# Side-chain edits in a minibinder against NDUFAF3

The binder covers a surface built from a short helical stretch of the target and the loops near its N-terminus, where hydrophobic side chains lie among polar ones. The target is NADH dehydrogenase [ubiquinone] 1 alpha subcomplex assembly factor 3 (NDUFAF3), and the binder is a 65-residue miniprotein that meets it with two helices.

Target sequence: MCFYSSNNRCNTMEFNQQEADYNSIISVKEYHVKLTHIQLKIPCFISCSYYCEININHLNDINKISLFPLSNQDSINLLIIGTGLTHKFLHPKQQIAIRQMGINTEIMNNKSACRSFNLLLSDARSVGLLLL

Starting binder: SEAAIRLARQYIADYSAKIEVLERAIAAGRPSDLGLTEEQAARQLEQAREGYRGLRRLLQEELNQ

Modelled complex:
């Protein structure tokens, strides 16, 4: 079971192993994002074959522990963080801790984050997208 | 921190519950009760076990600070 889900979007019952890019971003708005087959409320996490709506609302809540269940689904090595309306940077301590998990971070607005995610996903990068 | 330790223990409990549910379904020959094939259930069980082990390491690191 995912630590946040009300409708099985983040749970262990997810099923198939298709070869296509399942989680390409179609559009992003202030409070939701549309994928090929589903719409998610922001904040959310998306990777190649996994997605869930999350309770992480602030950059300060991102750390090894809070990221672990999300990053473990598809073994990401790059996390793109869309910051929405609030200006924020990860503190150097946060970046160092996340780097110790083998994950680099990049921070940008949500539109740029979605575009970068789609590009890197098509390049077969192990990338995750966190929209706040 | 205390909040991080609490969260880690919560996640460990979640992984343990997931492992137990998967193990029972596989042993009973009924992974379809979870909407999974035999192959999917085995893969999810291994992923959950790996997640459990990794998170226990992170918790131990946090406790050793």
């Amino acid at each position: 079971m995912c630590f946040y889900s009300s409708n099985n979007r983040c749970n262990t019952m997810e099923f198939n192993q298709q070869e296509a890019d399942y989680n390409s971003i179609i559009s992003v708005k202030e409070y939701h994002v549309k994928l090929t087959h589903i719409q998610l409320k922001i904040p959310c996490f998306i990777s190649c074959s996994y997605y869930c709506e999350i309770n992480i609302n602030h950059l300060n809540d991102i750390n090894k522990i809070s990221l672990f269940p999300l990053s473990n689904q598809d073994s990401i090595n790059l996390l793109i963080i869309g910051t929405g309306l609030t200006h924020k940077f990860l503190h150097p301590k946060q970046q160092i801790a996340i780097r110790q998990m083998g994950i680099n971070t990049e921070i940008m607005n949500n539109k740029s984050a979605c575009r970068s995610f789609n590009l890197l996903l098509s390049d077969a990068r192990s990338v995750g997208l966190l929209l706040l | 921190s205390e909040a991080a330790i609490r969260l880690a223990r919560q996640y460990i409990a979640d992984y343990s519950a997931k492992i137990e549910v998967l193990e029972r379904a596989i042993a009973a020959g009924r992974p379809s009760d979870l909407g999974l094939t035999e192959e999917q259930a085995a893969r999810q069980l291994e992923q959950a076990r790996e997640g459990y082990r990794g998170l226990r390491r992170l918790l131990q690191e946090e406790l050793n600070q």

All structures and outcomes here are computed, so each verdict rests on prediction and not on measurement. Each trial edits the running best, which is initially the starting binder.

## Trial 1: G51A and E61S

In binder helix 2, G51 grazes target F68 and N72, and E61 forms a salt bridge with target K64. If G51A and E61S are applied, binding is predicted to go down. The variant has no reliable pose and is set aside. The lost charge pair or crowding by the added methyl could be responsible.

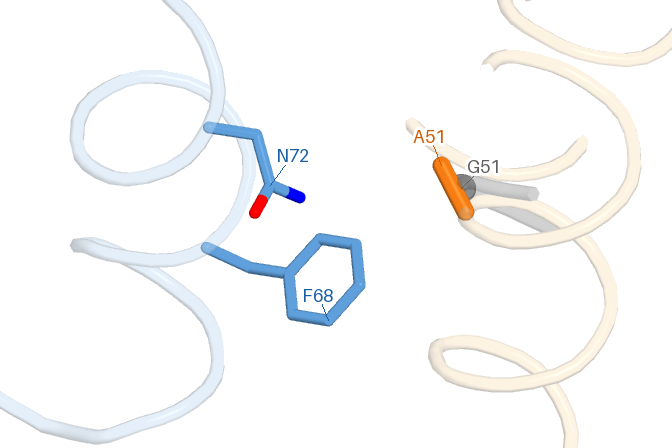
G51A beside target F68 and N72, with the old side chain in gray, the new in orange and target residues in blue. Each close-up shows one of several predicted models, with close polar atoms joined by dashes; the discussion ignores those that don't recur across predictions.

## Trial 2: Y11F and R43H

Y11, in binder helix 1, rests against target I65 and P69, while R43, in helix 2, makes no lasting contact. Relative to the running best, Y11F with R43H gives a better predicted binder, and both edits are carried forward. F11 keeps the old contacts and adds target F3 and Y4. H43 stays unengaged, and binder K18 loses target T12. Removing the hydroxyl may suit the ring to a hydrophobic site, although neither edit is tested alone.

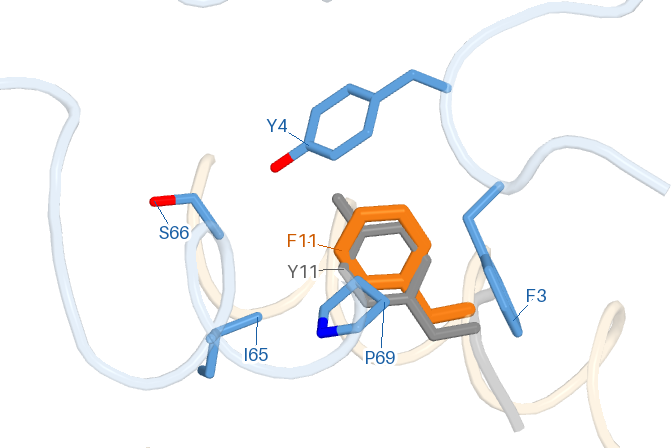
Y11F among target F3, Y4, I65, S66 and P69.

## Trial 3: F11L and Y15A

Binder F11 touches target F3, Y4, I65 and P69, and Y15, a turn further along helix 1, lies against target F3 and F68. Given F11L and Y15A, the model expects greatly diminished binding. No dependable pose emerges, plausibly because smaller side chains cannot fill the space of two aromatic rings.

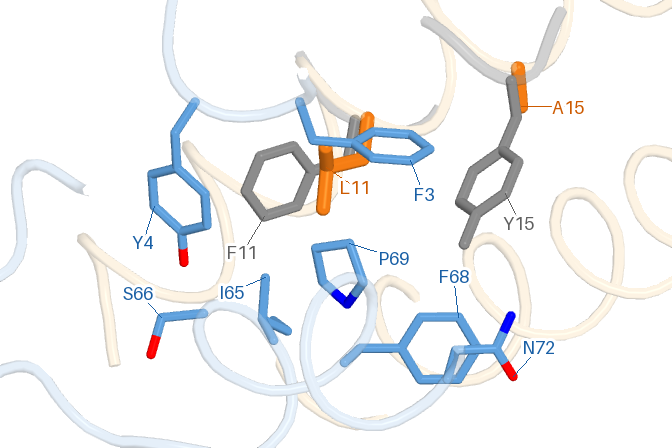
F11L and Y15A overlaid on the earlier pose, near target F3, Y4, I65, F68 and P69.

## Trial 4: Y15K and Q40W

Binder Y15 contacts target F3 and F68, whereas Q40, in helix 2, has no regular partner. According to the structural model, Y15K with Q40W sharply decreases binding. The binder's placement becomes uncertain. A charged lysine is probably a poor match for two phenylalanines, though the tryptophan may contribute.

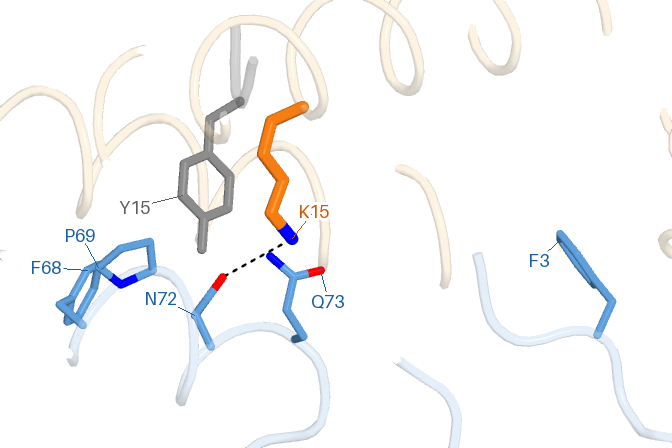
Y15K near target F3, F68, P69, N72 and Q73.

## Trial 5: F11N and Y15V

Binder F11 and Y15 together cover target F3, Y4, I65, F68 and P69. As a result of F11N and Y15V, predicted affinity decreases steeply. The complex cannot be modelled with confidence. Polar asparagine and short valine would probably cover this patch poorly, and neither favors a helix.

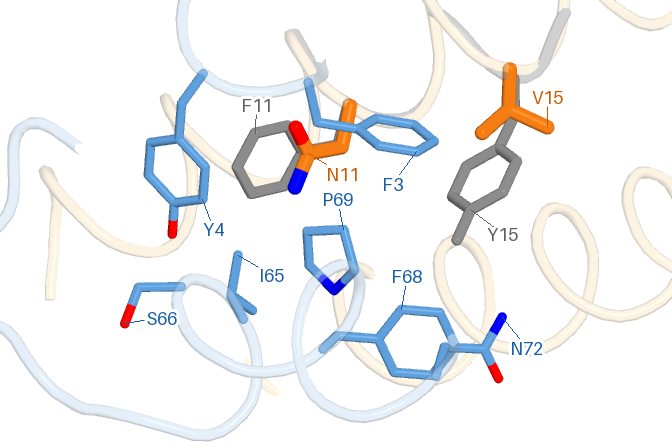
F11N and Y15V overlaid on the earlier pose, near target F3, Y4, I65, F68 and P69.

## Trial 6: L7G and L58K

L7, in binder helix 1, meets target I65 and S66, and L58, in helix 2, meets target K64 and F68. In modelled binding, the L7G and L58K variant is severely impaired. It has no settled pose. Glycine may cost packing and helix stability, while lysine may be repelled by target K64.

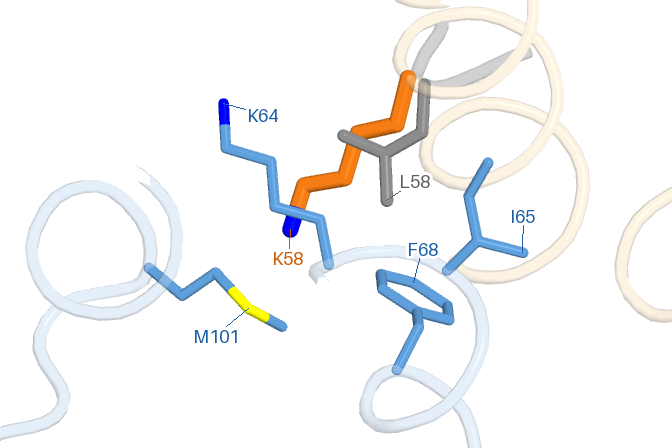
L58K overlaid on the earlier pose, near target K64, I65, F68 and M101.

## Trial 7: A4S and H43R

A4, early in binder helix 1, brushes target I65, and binder H43 has no stable contact. If A4S and H43R are applied, binding is expected to go up. Both are kept, which restores the original arginine. S4 lightly touches target N63 and I65, while R43 remains unengaged. Serine may suit this partly polar edge, but such faint contacts do not explain the gain.

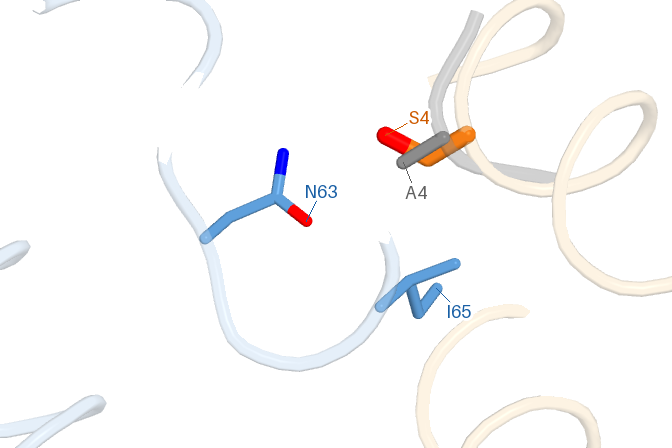
A4S beside target N63 and I65.

## Trial 8: Y15T and Q47N

Binder Y15 leans on target F3 and F68, while Q47, in helix 2, lacks a consistent contact. Relative to the running best, Y15T with Q47N gives a far poorer predicted binder. The pose shifts, leaving T15 without a steady partner and N47 just reaching target N72. Binder L7 and A8 lose target I65, and binder F11 loses target F3. Instead, binder S4 hydrogen-bonds to target N63 and the backbone of target D61, and binder V21 meets target M13. These contacts apparently cannot replace the lost hydrophobic packing.

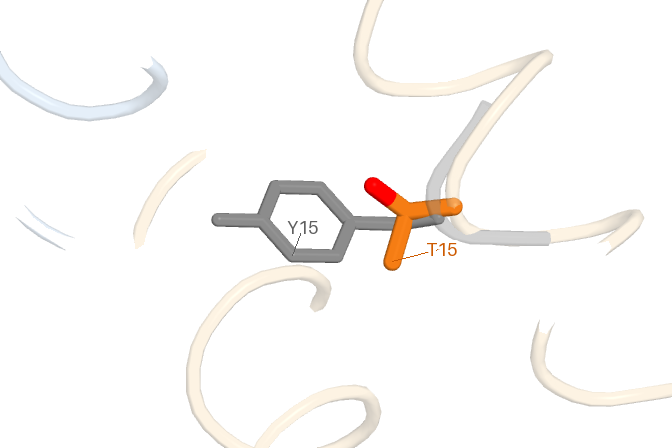
Y15T with the old binder overlaid on the new pose, and no target residue close enough to draw.

## Trial 9: L36V and L55F

L36, in the binder's loop, skims target N16, and L55, in helix 2, sits against target F68. Given L36V and L55F, the model expects much weaker binding. No trustworthy pose results. Phenylalanine may be too bulky here, or valine may disturb the loop.

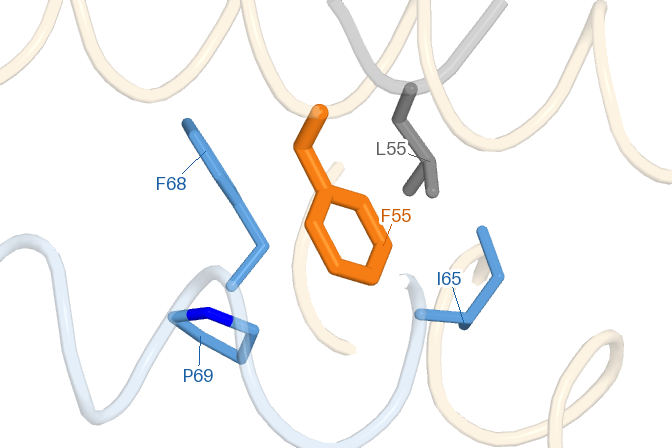
L55F near target I65, F68 and P69.

## Trial 10: Q10L and E62L

Q10, in binder helix 1, grazes target F3, and E62, in helix 2, lies against target I65. According to the structural model, Q10L with E62L strongly decreases binding. With the pose uncertain, contacts offer no explanation, but hydrophobic neighbors evidently do not guarantee that leucine will help.

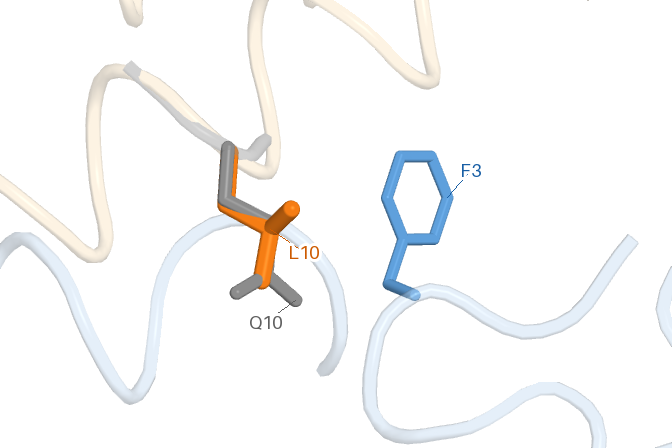
Q10L overlaid on the earlier pose, beside target F3.

## Trial 11: A8I and D14W

In binder helix 1, A8 nestles against target I65, and D14 touches target M1 and F3. As a result of A8I and D14W, computed affinity falls sharply. The binder is no longer reliably placed. Both edits add bulk, and either could hold the helix away from the target.

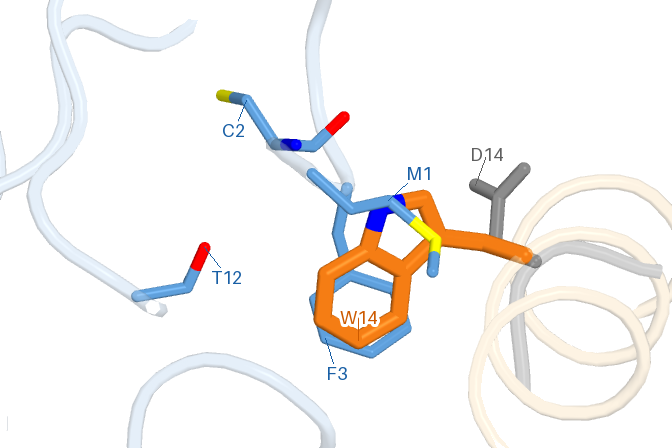
D14W overlaid on the earlier pose, near target M1, C2, F3 and T12.

## Trial 12: G54V and L55W

In binder helix 2, G54 lightly touches target F68, and L55 presses on the same residue. In predicted binding, the G54V and L55W variant is heavily impaired. No convincing pose remains, perhaps because there is too little room for two enlarged neighbors.

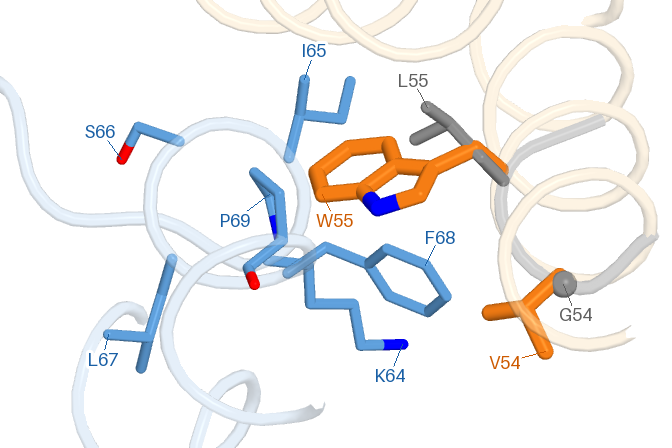
G54V and L55W overlaid on the earlier pose, near target K64 through P69.

## Trial 13: Y15V and Q40M

Binder Y15 spans target F3 and F68, and binder Q40 has no persistent contact. If Y15V and Q40M are applied, binding is predicted to go down substantially. The pose is unresolved. As in trial 4, losing the ring is the likelier cause, though it is not isolated.

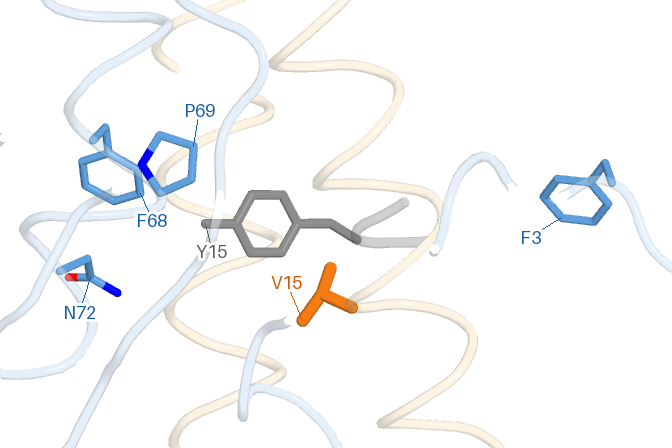
Y15V near target F3, F68, P69 and N72.

## Trial 14: S4M and G54F

Binder S4 brushes target N63 and I65, and binder G54 brushes target F68. Relative to the running best, S4M with G54F gives a much poorer modelled binder. No secure placement emerges. Light contact at these small residues may reflect tight clearance, with little space to fill.

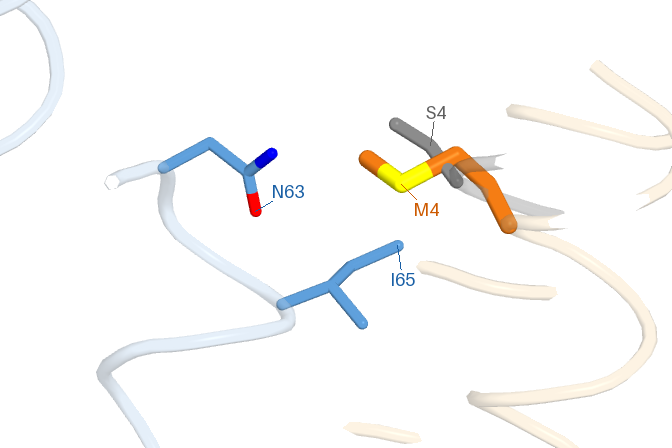
S4M beside target N63 and I65.

## Trial 15: S4L and Y15V

Binder S4 just reaches target N63 and I65, while binder Y15 rests on target F3 and F68. Given S4L and Y15V, the model expects greatly reduced binding. The pose is again unreliable, consistent with a need for the aromatic ring, although leucine could also crowd the edge of the site.

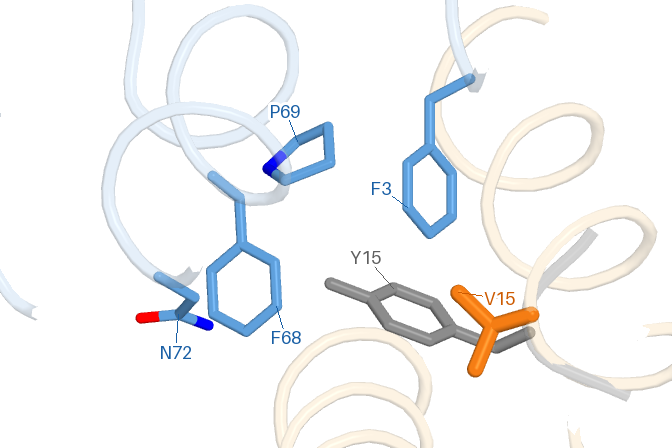
Y15V overlaid on the earlier pose, near target F3, F68, P69 and N72.

## Trial 16: K18R and Q47I

In the running best, still that of trial 7, neither K18 in helix 1 nor Q47 in helix 2 contacts the target steadily. According to the structural model, K18R with Q47I increases binding, and both edits are kept. R18 hydrogen-bonds to the backbone of target M1 and lies against target F3 and M13. I47 makes a backbone hydrogen bond to target N72, and binder Y15 gains target P69. Arginine's long side chain and flat guanidinium may combine packing with hydrogen bonding, while isoleucine may help position the backbone. Their contributions cannot be separated.

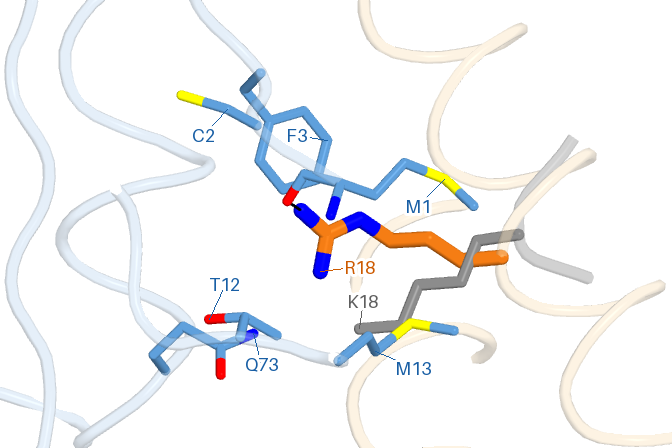
K18R among target M1, C2, F3, T12, M13 and Q73.

## The resulting design

The overall best is the trial 16 variant, which carries A4S, Y11F, K18R and Q47I and is predicted to bind far better than the start.

Final binder: SEASIRLARQFIADYSARIEVLERAIAAGRPSDLGLTEEQAARQLEIAREGYRGLRRLLQEELNQ

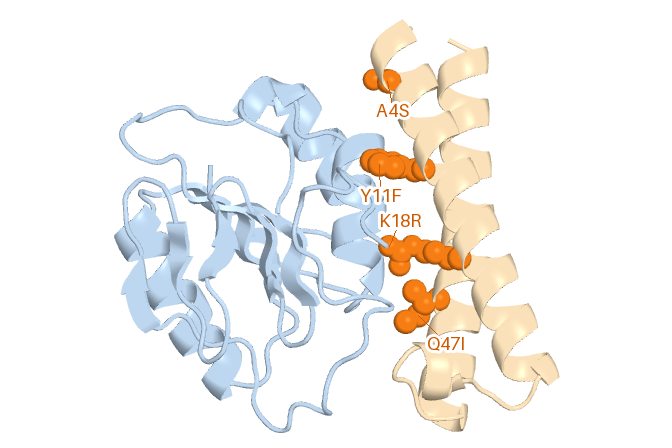
The whole final complex, with the target in pale blue, the binder in pale orange and side chains that differ from the start as orange spheres.

## What the target wants from a binder

The predictions favor an aromatic core on binder helix 1, with F11 against target F3, Y4, I65 and P69, and Y15 against target F3, F68 and P69 while hydrogen-bonding to target N72. Every variant lacking Y15 fares far worse, though each carries a second edit. Modest aliphatic side chains surround this core: binder L7 and A8 on target I65, and binder L55 and L58 on target F68.

At the rim, the favored binder has a small serine at position 4, polar Q10 and R18 hydrogen-bonding to the target's N-terminal backbone, D14 against target F3, L22 against target M13, and I47 beside target N72. It also retains E61 and E62.

Within the limits of paired edits, the predictions argue against shrinking the aromatic pair, putting charged or small polar residues in the hydrophobic core, replacing binder Q10 and E62 together with leucines, and adding large side chains at binder positions 4, 8, 14, 54 and 55.